Designing an antibody against an acidic face of glycine cleavage system H protein

This site on glycine cleavage system H protein poses a problem of mixed chemistry: a leucine and a phenylalanine lie among many acidic side chains. A binder must cover the hydrophobic patch while leaving the surrounding carboxylates either hydrated or paired with polar partners.

Target: MKLLPELKYSKDHEWVKVIDGDVVYIGITDYAQDQLGEILFVETPEVEDTVTKGVDFGVVESSKVASDLISPVNGEVLEVNEKLEDEPECINEDPYENWILKVKLADVAELDTLLSDKEYEAGLE

Starting antibody Fv: VH: QVQLVQSGAEVKKPGSSVKVSCKASGGSFSRSFIHWVRQAPGQGLEWIGRIRVRSGKTNYNQKFKGRATITADKSTSTAYMELSSLRSEDTAVYYCARPGPKTHLSLDYWGQGTLVTVSS VL: QIQLTQSPSSLSASVGDRVTITCSASSSVLVIYWYQQKPGKAPKAWIYYTDKLQSGVPSRFSGSGSGTDYTLTISSLQPEDFATYYCQQQDTKHGTFGGGTKVEIK

Co-folded model of the target and the binder:
Amino acid sequence: MKLLPELKYSKDHEWVKVIDGDVVYIGITDYAQDQLGEILFVETPEVEDTVTKGVDFGVVESSKVASDLISPVNGEVLEVNEKLEDEPECINEDPYENWILKVKLADVAELDTLLSDKEYEAGLE
Amino acid sequence: QVQLVQSGAEVKKPGSSVKVSCKASGGSFSRSFIHWVRQAPGQGLEWIGRIRVRSGKTNYNQKFKGRATITADKSTSTAYMELSSLRSEDTAVYYCARPGPKTHLSLDYWGQGTLVTVSS
Amino acid sequence: QIQLTQSPSSLSASVGDRVTITCSASSSVLVIYWYQQKPGKAPKAWIYYTDKLQSGVPSRFSGSGSGTDYTLTISSLQPEDFATYYCQQQDTKHGTFGGGTKVEIK
């Protein structure tokens, strides 16, 4: 299982990467993609939609299960990763390269409420 | 309750075009895919293509690339399939179909079908 | 694009018989979907994710398989099972149907 120390994590198996001030990428962890198996479909919100911490914003489907995507943050969707429409399995290849959403945070301070890599890993065991 | 209601039967001459409509009700049209499938008399199902309504992105069976055009109008919850340069072998029932709640990849809801007859 | 070959193209069997329909893919796929179609009607979704029954599908139906080889089985054929069955795969870009298997009751 791969974890990146520079990321923040949620208990719902999503990571958050700060790219510029109050702008972040969101994706699913290596643990999550491994548990799901090969991903066949990713449902995303639309650009300009609002995401709410703890509320589902979409769905990831594998050959076995559909699982909710639960937002780790509050914010506005700036971009959705359009590559996932055609190649959702790229998340299995590298879940940290293949982000799902680009979000402008409502409050940058909420990043401090997210888990470090070590805190996230401890919750898996 | 999701329903897909298609436009009526059409009789066309070779070389012309046909545009079949599929009006959706129930469920979220903008978050769905709409697929088009045809069935010639006495034959099996043949996938034509699909549109992801939210983005407008389409994918086509290679056999129909260049002749089929699939579009969607979110404001009327209606998808369209246009087939150009019609030939007699294009005579078929044309169905629209969409996924259900359990998976986005199986076709749970089907329209009633639209018979398109191509004859000289 | 994936090709799906169904076998047999048609069969006749007696009420109570075990019926097996096969679907072979030209290259490996992750799941297969099955549809039932009766004459003059649109297809009905029947089995999803290879082995999961749609709501209302009798438990005598089952699906199995992996890779390139998939089956639909009817453990004890009933008169209402007279229909044509299609397998289907859908990847992120393309869908493909098998040629169909017509099941006739003797």

All structures and binding changes here are computational predictions, unconfirmed by measurement. Antibody residues are labelled heavy or light, and numbering is sequential along each chain. Each variant is built from and compared with the reference, the best design so far.

1. Q: Would you expect heavy Leu105Asp + light Leu30Trp to help this binder engage the target? A: No, it should hinder engagement. Both leucines rest against target Leu40, and light Leu30 also meets target Glu38. The variant cannot be placed reliably, but a carboxylate beside the hydrophobic patch or an oversized indole could be responsible.

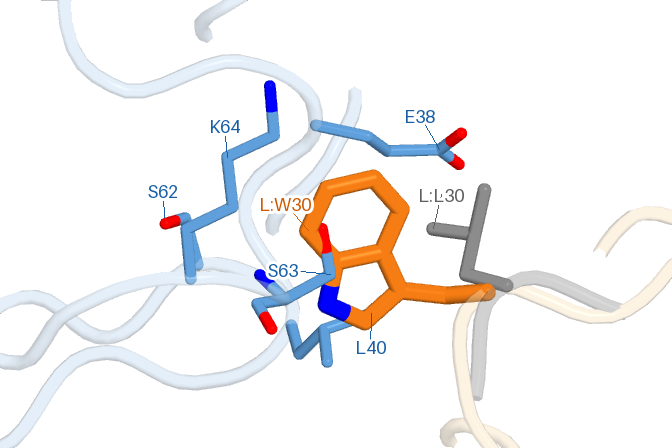
Light Leu30Trp is overlaid on the earlier pose near target Glu38 and Leu40, with the old side chain gray, the new one orange and target residues blue. These views use one predicted model apiece and draw its polar contacts as dashes; a bond that most other predictions lack is treated as absent in the text.

2. Q: Does heavy Arg31Tyr + heavy Arg52Trp represent an improvement in binding? A: No, a predicted regression. The arginines form salt bridges with target Glu43 and Glu85, respectively. No dependable pose emerges, plausibly because neutral rings cannot replace those charge pairs.

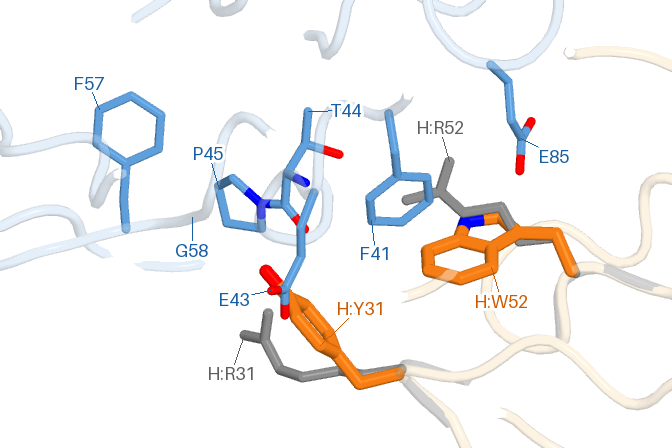
Heavy Arg31Tyr + heavy Arg52Trp is overlaid on the earlier pose near target Phe41, Glu43 and Glu85.

3. Q: Is heavy Arg54His + heavy Thr103Tyr predicted to improve on the reference? A: No, a step backward. Heavy Arg54 hydrogen-bonds to target Thr44, and heavy Thr103 to target Glu61. The new contacts are uncertain, though histidine's shorter reach or tyrosine's bulk might disrupt these bonds.

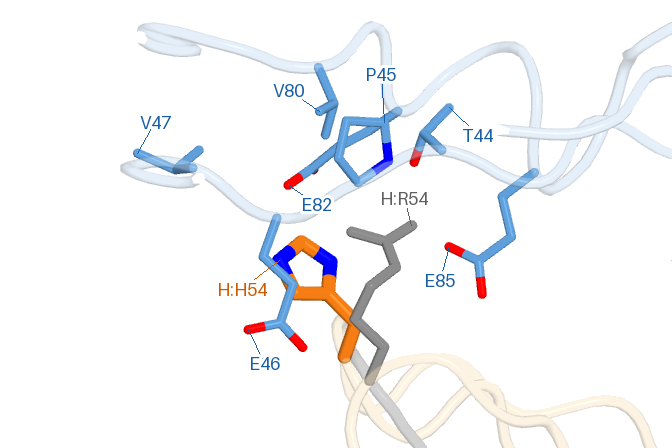
Heavy Arg54His is shown near target Thr44, Pro45 and Glu46.

4. Q: Does heavy Phe33Tyr + heavy His104Arg bring about stronger binding? A: Yes, stronger binding is predicted, and both edits are kept. Both positions still lie against target Phe41. In CDR-H3, heavy Arg104 gives up histidine's side-chain hydrogen bond to target Glu61, keeps the backbone one and adds a salt bridge to target Glu43. That pairing may explain the gain, although neither edit is tested alone.

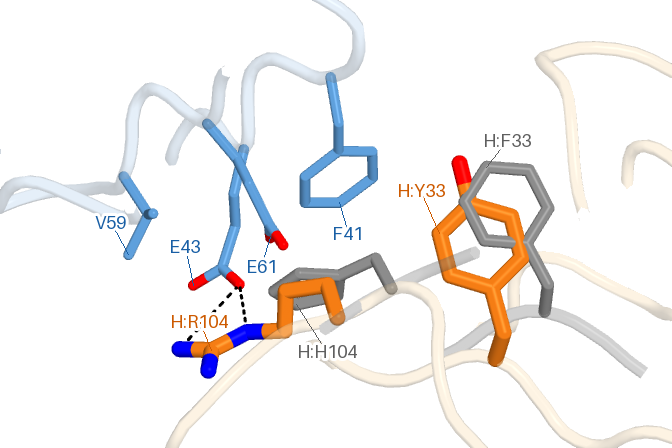
Heavy Phe33Tyr + heavy His104Arg is shown with target Phe41, Glu43 and Glu61.

5. Q: Suppose light Tyr49Trp + light Asp91Lys were present. Would this become a poorer binder? A: No, a better one in the model, and both edits carry forward. In CDR-L2, light Trp49 preserves the hydrogen bond to target Glu61 and extends the packing along target Ser63 through Val65 to Ala66. Light position 91 has no stable contact before or after, but its charge reversal may suit the acidic surface.

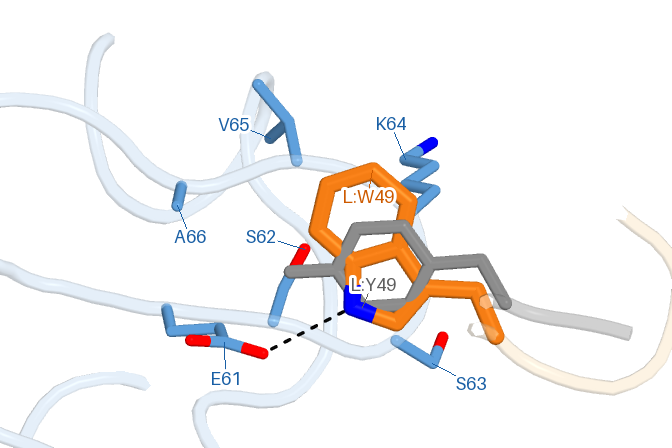
Light Tyr49Trp is shown beside target Glu61 through Ala66.

6. Q: Would you expect heavy Thr103Arg + light Trp49Asp to help engagement? A: No, it should hinder engagement severely. Both original residues hydrogen-bond to target Glu61, and the variant has no trustworthy pose. Aspartate probably sacrifices the indole's packing and repels that glutamate, while arginine may be too long here.

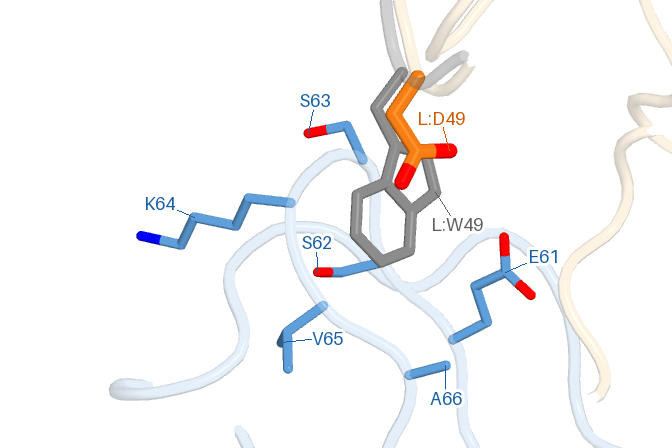
Light Trp49Asp is overlaid on the earlier pose beside target Glu61 through Ala66.

7. Q: Does heavy Arg52Asn + light His94Pro represent an improvement? A: Yes, a predicted improvement, and this becomes the reference. In CDR-H2, heavy position 52 trades bonds with target Thr44 and Glu46 for a hydrogen bond to target Glu85. Heavy Lys57 and framework heavy Lys74 gain salt bridges to target Asp86 and Glu46, respectively. Light position 94 makes no lasting contact either way, so any contribution is presumably indirect.

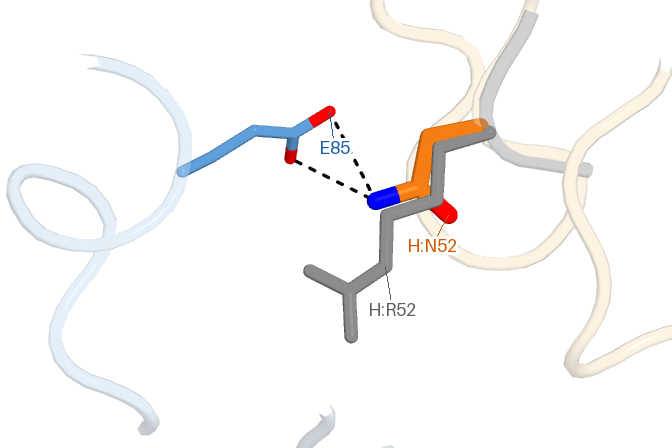
Heavy Arg52Asn is shown near target Glu85, with the old binder overlaid on the new pose.

8. Q: Is light Lys91Asn + light Lys93Tyr predicted to improve on the reference? A: No, a large step backward. These CDR-L3 lysines only graze the target, near Glu38 and near Glu85 and Asp86, yet the variant has no reliable placement. Direct contacts explain little here, and lost long-range attraction is a possible cause.

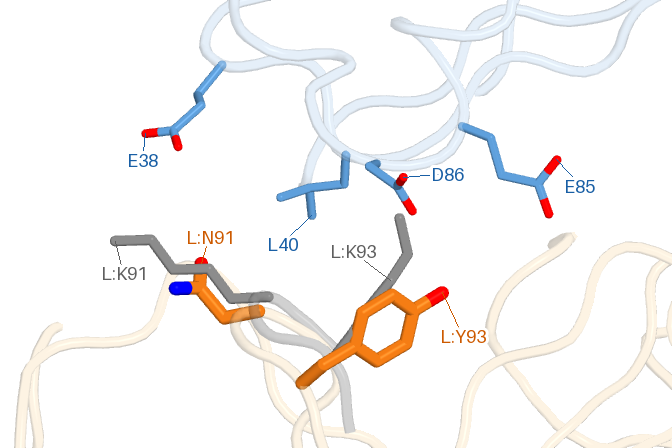
Light Lys91Asn + light Lys93Tyr is overlaid on the earlier pose near target Glu38, Glu85 and Asp86.

9. Q: Does heavy Thr103Ser + light Val31Pro bring about stronger binding? A: Yes, computed binding strengthens, and both edits stay. Serine retains the hydrogen bond to target Glu61, and proline, in CDR-L1, retains the contact with target Ser63. Light Lys91 now forms a salt bridge with target Glu38, suggesting that the loops settle differently.

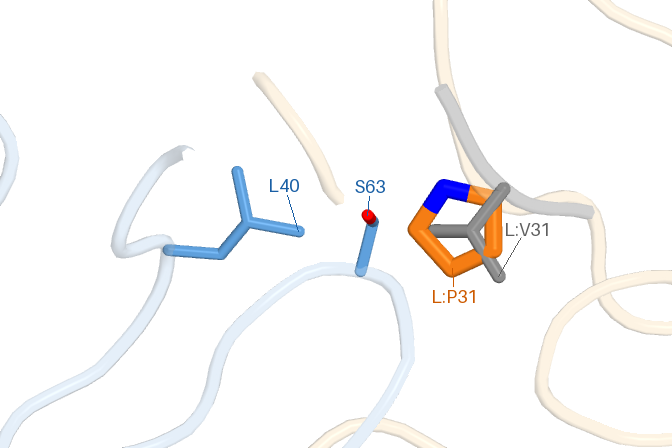
Light Val31Pro is shown with target Leu40 and Ser63.

10. Q: Suppose light Lys52Asn + light Thr92Val were present. Would binding suffer? A: No, it is predicted to be about as good as before, and the reference stands. Neither position holds a steady contact before or after, which may explain the tolerance.

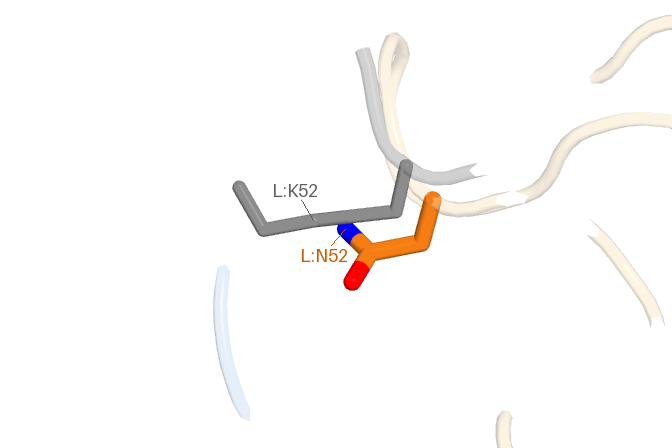
Light Lys52Asn is shown with no target residue close enough to draw.

11. Q: Would you expect heavy Ser32Ala + light Thr92Val to help engagement? A: No, modelled engagement seems unaffected, so neither edit is kept. Neither the old nor the new residues touch the target consistently, and added contacts elsewhere with target Asp86 and Leu40 bring no evident benefit.

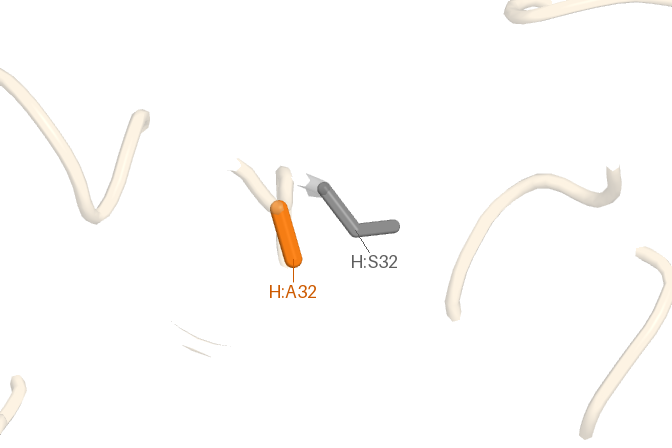
Heavy Ser32Ala is shown with no target residue nearby.

12. Q: Does heavy Asn52Thr + light Lys52Asn represent an improvement? A: No; predicted binding is neither better nor worse, and the reference remains. Heavy positions 52 and 33 lose their hydrogen bonds to target Glu85, but heavy Tyr33 bonds to target Glu43 instead, perhaps compensating. Light position 52 stays out of steady contact.

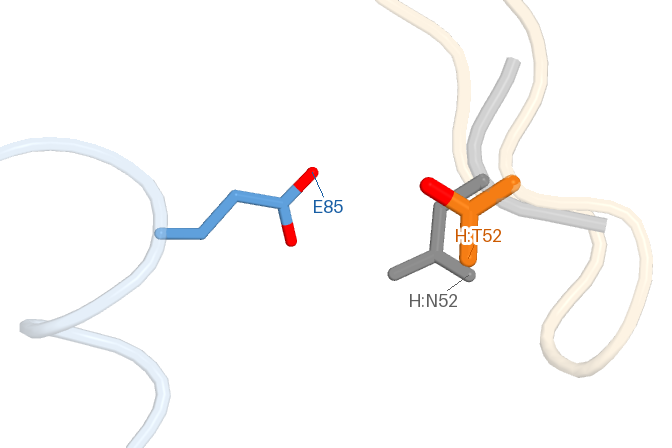
Heavy Asn52Thr is shown with target Glu85.

13. Q: Is heavy Asn52Arg + light Lys91Asp predicted to improve on the reference? A: No, a step backward. The restored arginine bonds to target Thr44, Pro45 and Glu85. The aspartate, however, replaces a salt bridge to target Glu38 with neighbouring negative charges, making it the likelier liability.

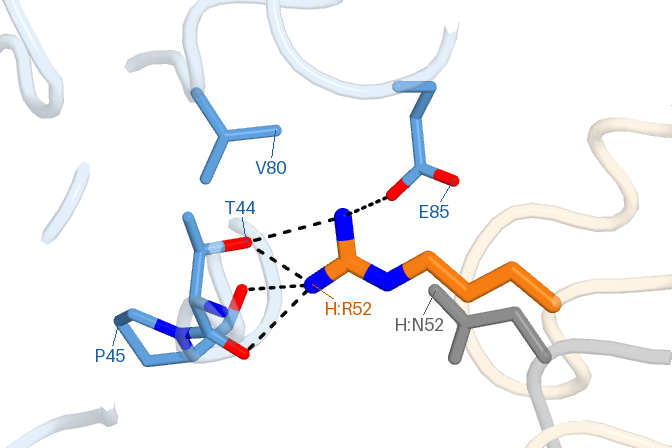
Heavy Asn52Arg is shown with target Thr44, Pro45 and Glu85.

14. Q: Does heavy Asn52Arg + heavy Leu105Val bring about stronger binding? A: No, predicted binding weakens greatly. Leucine spans target Leu40, Phe41 and Glu61, whereas the shorter valine only brushes the last two. Arginine swaps asparagine's bond to target Glu85 for bonds to target Thr44 and Glu46, while heavy Lys74 loses its bridge to the latter. Lost packing seems important, but either edit could contribute.

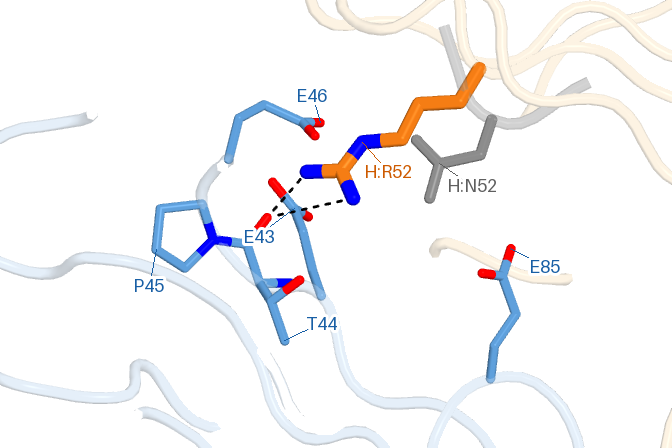
Heavy Asn52Arg is shown with target Thr44, Glu46 and Glu85.

15. Q: Suppose heavy Leu105Asp + light Tyr33Arg were present. Would this become a poorer binder? A: Yes, a far poorer one is predicted, with no credible pose. Aspartate would put charge against target Leu40 and Phe41, probably at a high desolvation cost. Light Tyr33 only skims target Glu61, and the effect of replacing it cannot be separated.

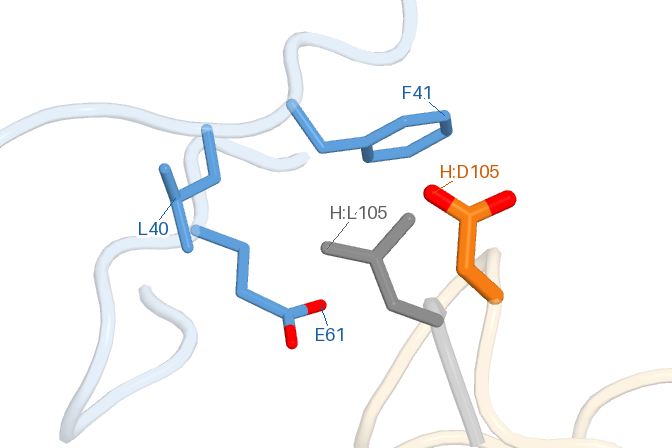
Heavy Leu105Asp is overlaid on the earlier pose near target Leu40, Phe41 and Glu61.

16. Q: Would you expect heavy Arg31Pro + heavy Arg54Leu to help engagement? A: No, it should hinder engagement. Heavy position 31 stays in marginal contact with target Glu43, while heavy position 54 still meets target Glu46 but loses target Pro45. Removing positive charge near these glutamates may matter, as may proline's backbone constraint.

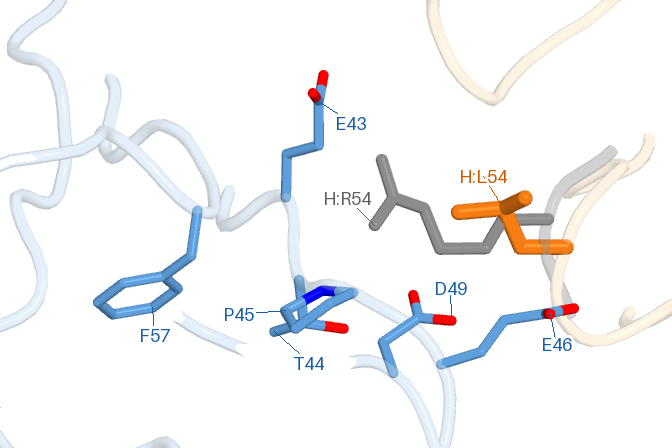
Heavy Arg54Leu is shown with target Pro45, Glu46 and Asp49.

The best design is variant 9, predicted to bind far better than the start. It carries heavy Phe33Tyr + Arg52Asn + Thr103Ser + His104Arg and light Val31Pro + Tyr49Trp + Asp91Lys + His94Pro.

Final design: VH: QVQLVQSGAEVKKPGSSVKVSCKASGGSFSRSYIHWVRQAPGQGLEWIGRINVRSGKTNYNQKFKGRATITADKSTSTAYMELSSLRSEDTAVYYCARPGPKSRLSLDYWGQGTLVTVSS VL: QIQLTQSPSSLSASVGDRVTITCSASSSVLPIYWYQQKPGKAPKAWIYWTDKLQSGVPSRFSGSGSGTDYTLTISSLQPEDFATYYCQQQKTKPGTFGGGTKVEIK

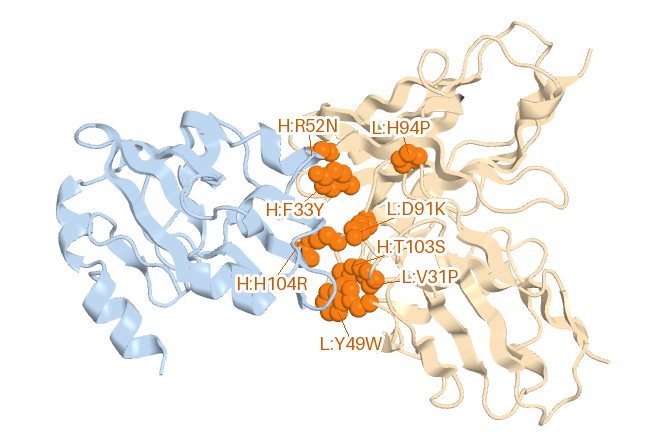
The final complex shows the target in pale blue and the binder in pale orange, with side chains changed from the start as orange spheres.

The predictions favor a hydrophobic centre, with heavy Leu105 covering target Leu40 and Phe41 and an aromatic ring at heavy position 33 alongside. Heavy Arg104 both lies on target Phe41 and pairs with target Glu43. Target Glu61 suits a small hydroxyl side chain at heavy position 103 and a broad, hydrogen-bonding ring at light position 49.

Around this centre they favor positive charge: light Lys91 by target Glu38, heavy Lys57 and light Lys93 by target Glu85 and Asp86, and heavy Arg54 and Lys74 by target Glu46. Heavy position 52 can be small, polar and neutral. With the caution that every edit is tested in a pair, the predictions argue against shortening heavy Leu105, removing basic residues that face the target's acids, or placing aspartate at heavy position 105 or light positions 49 and 91.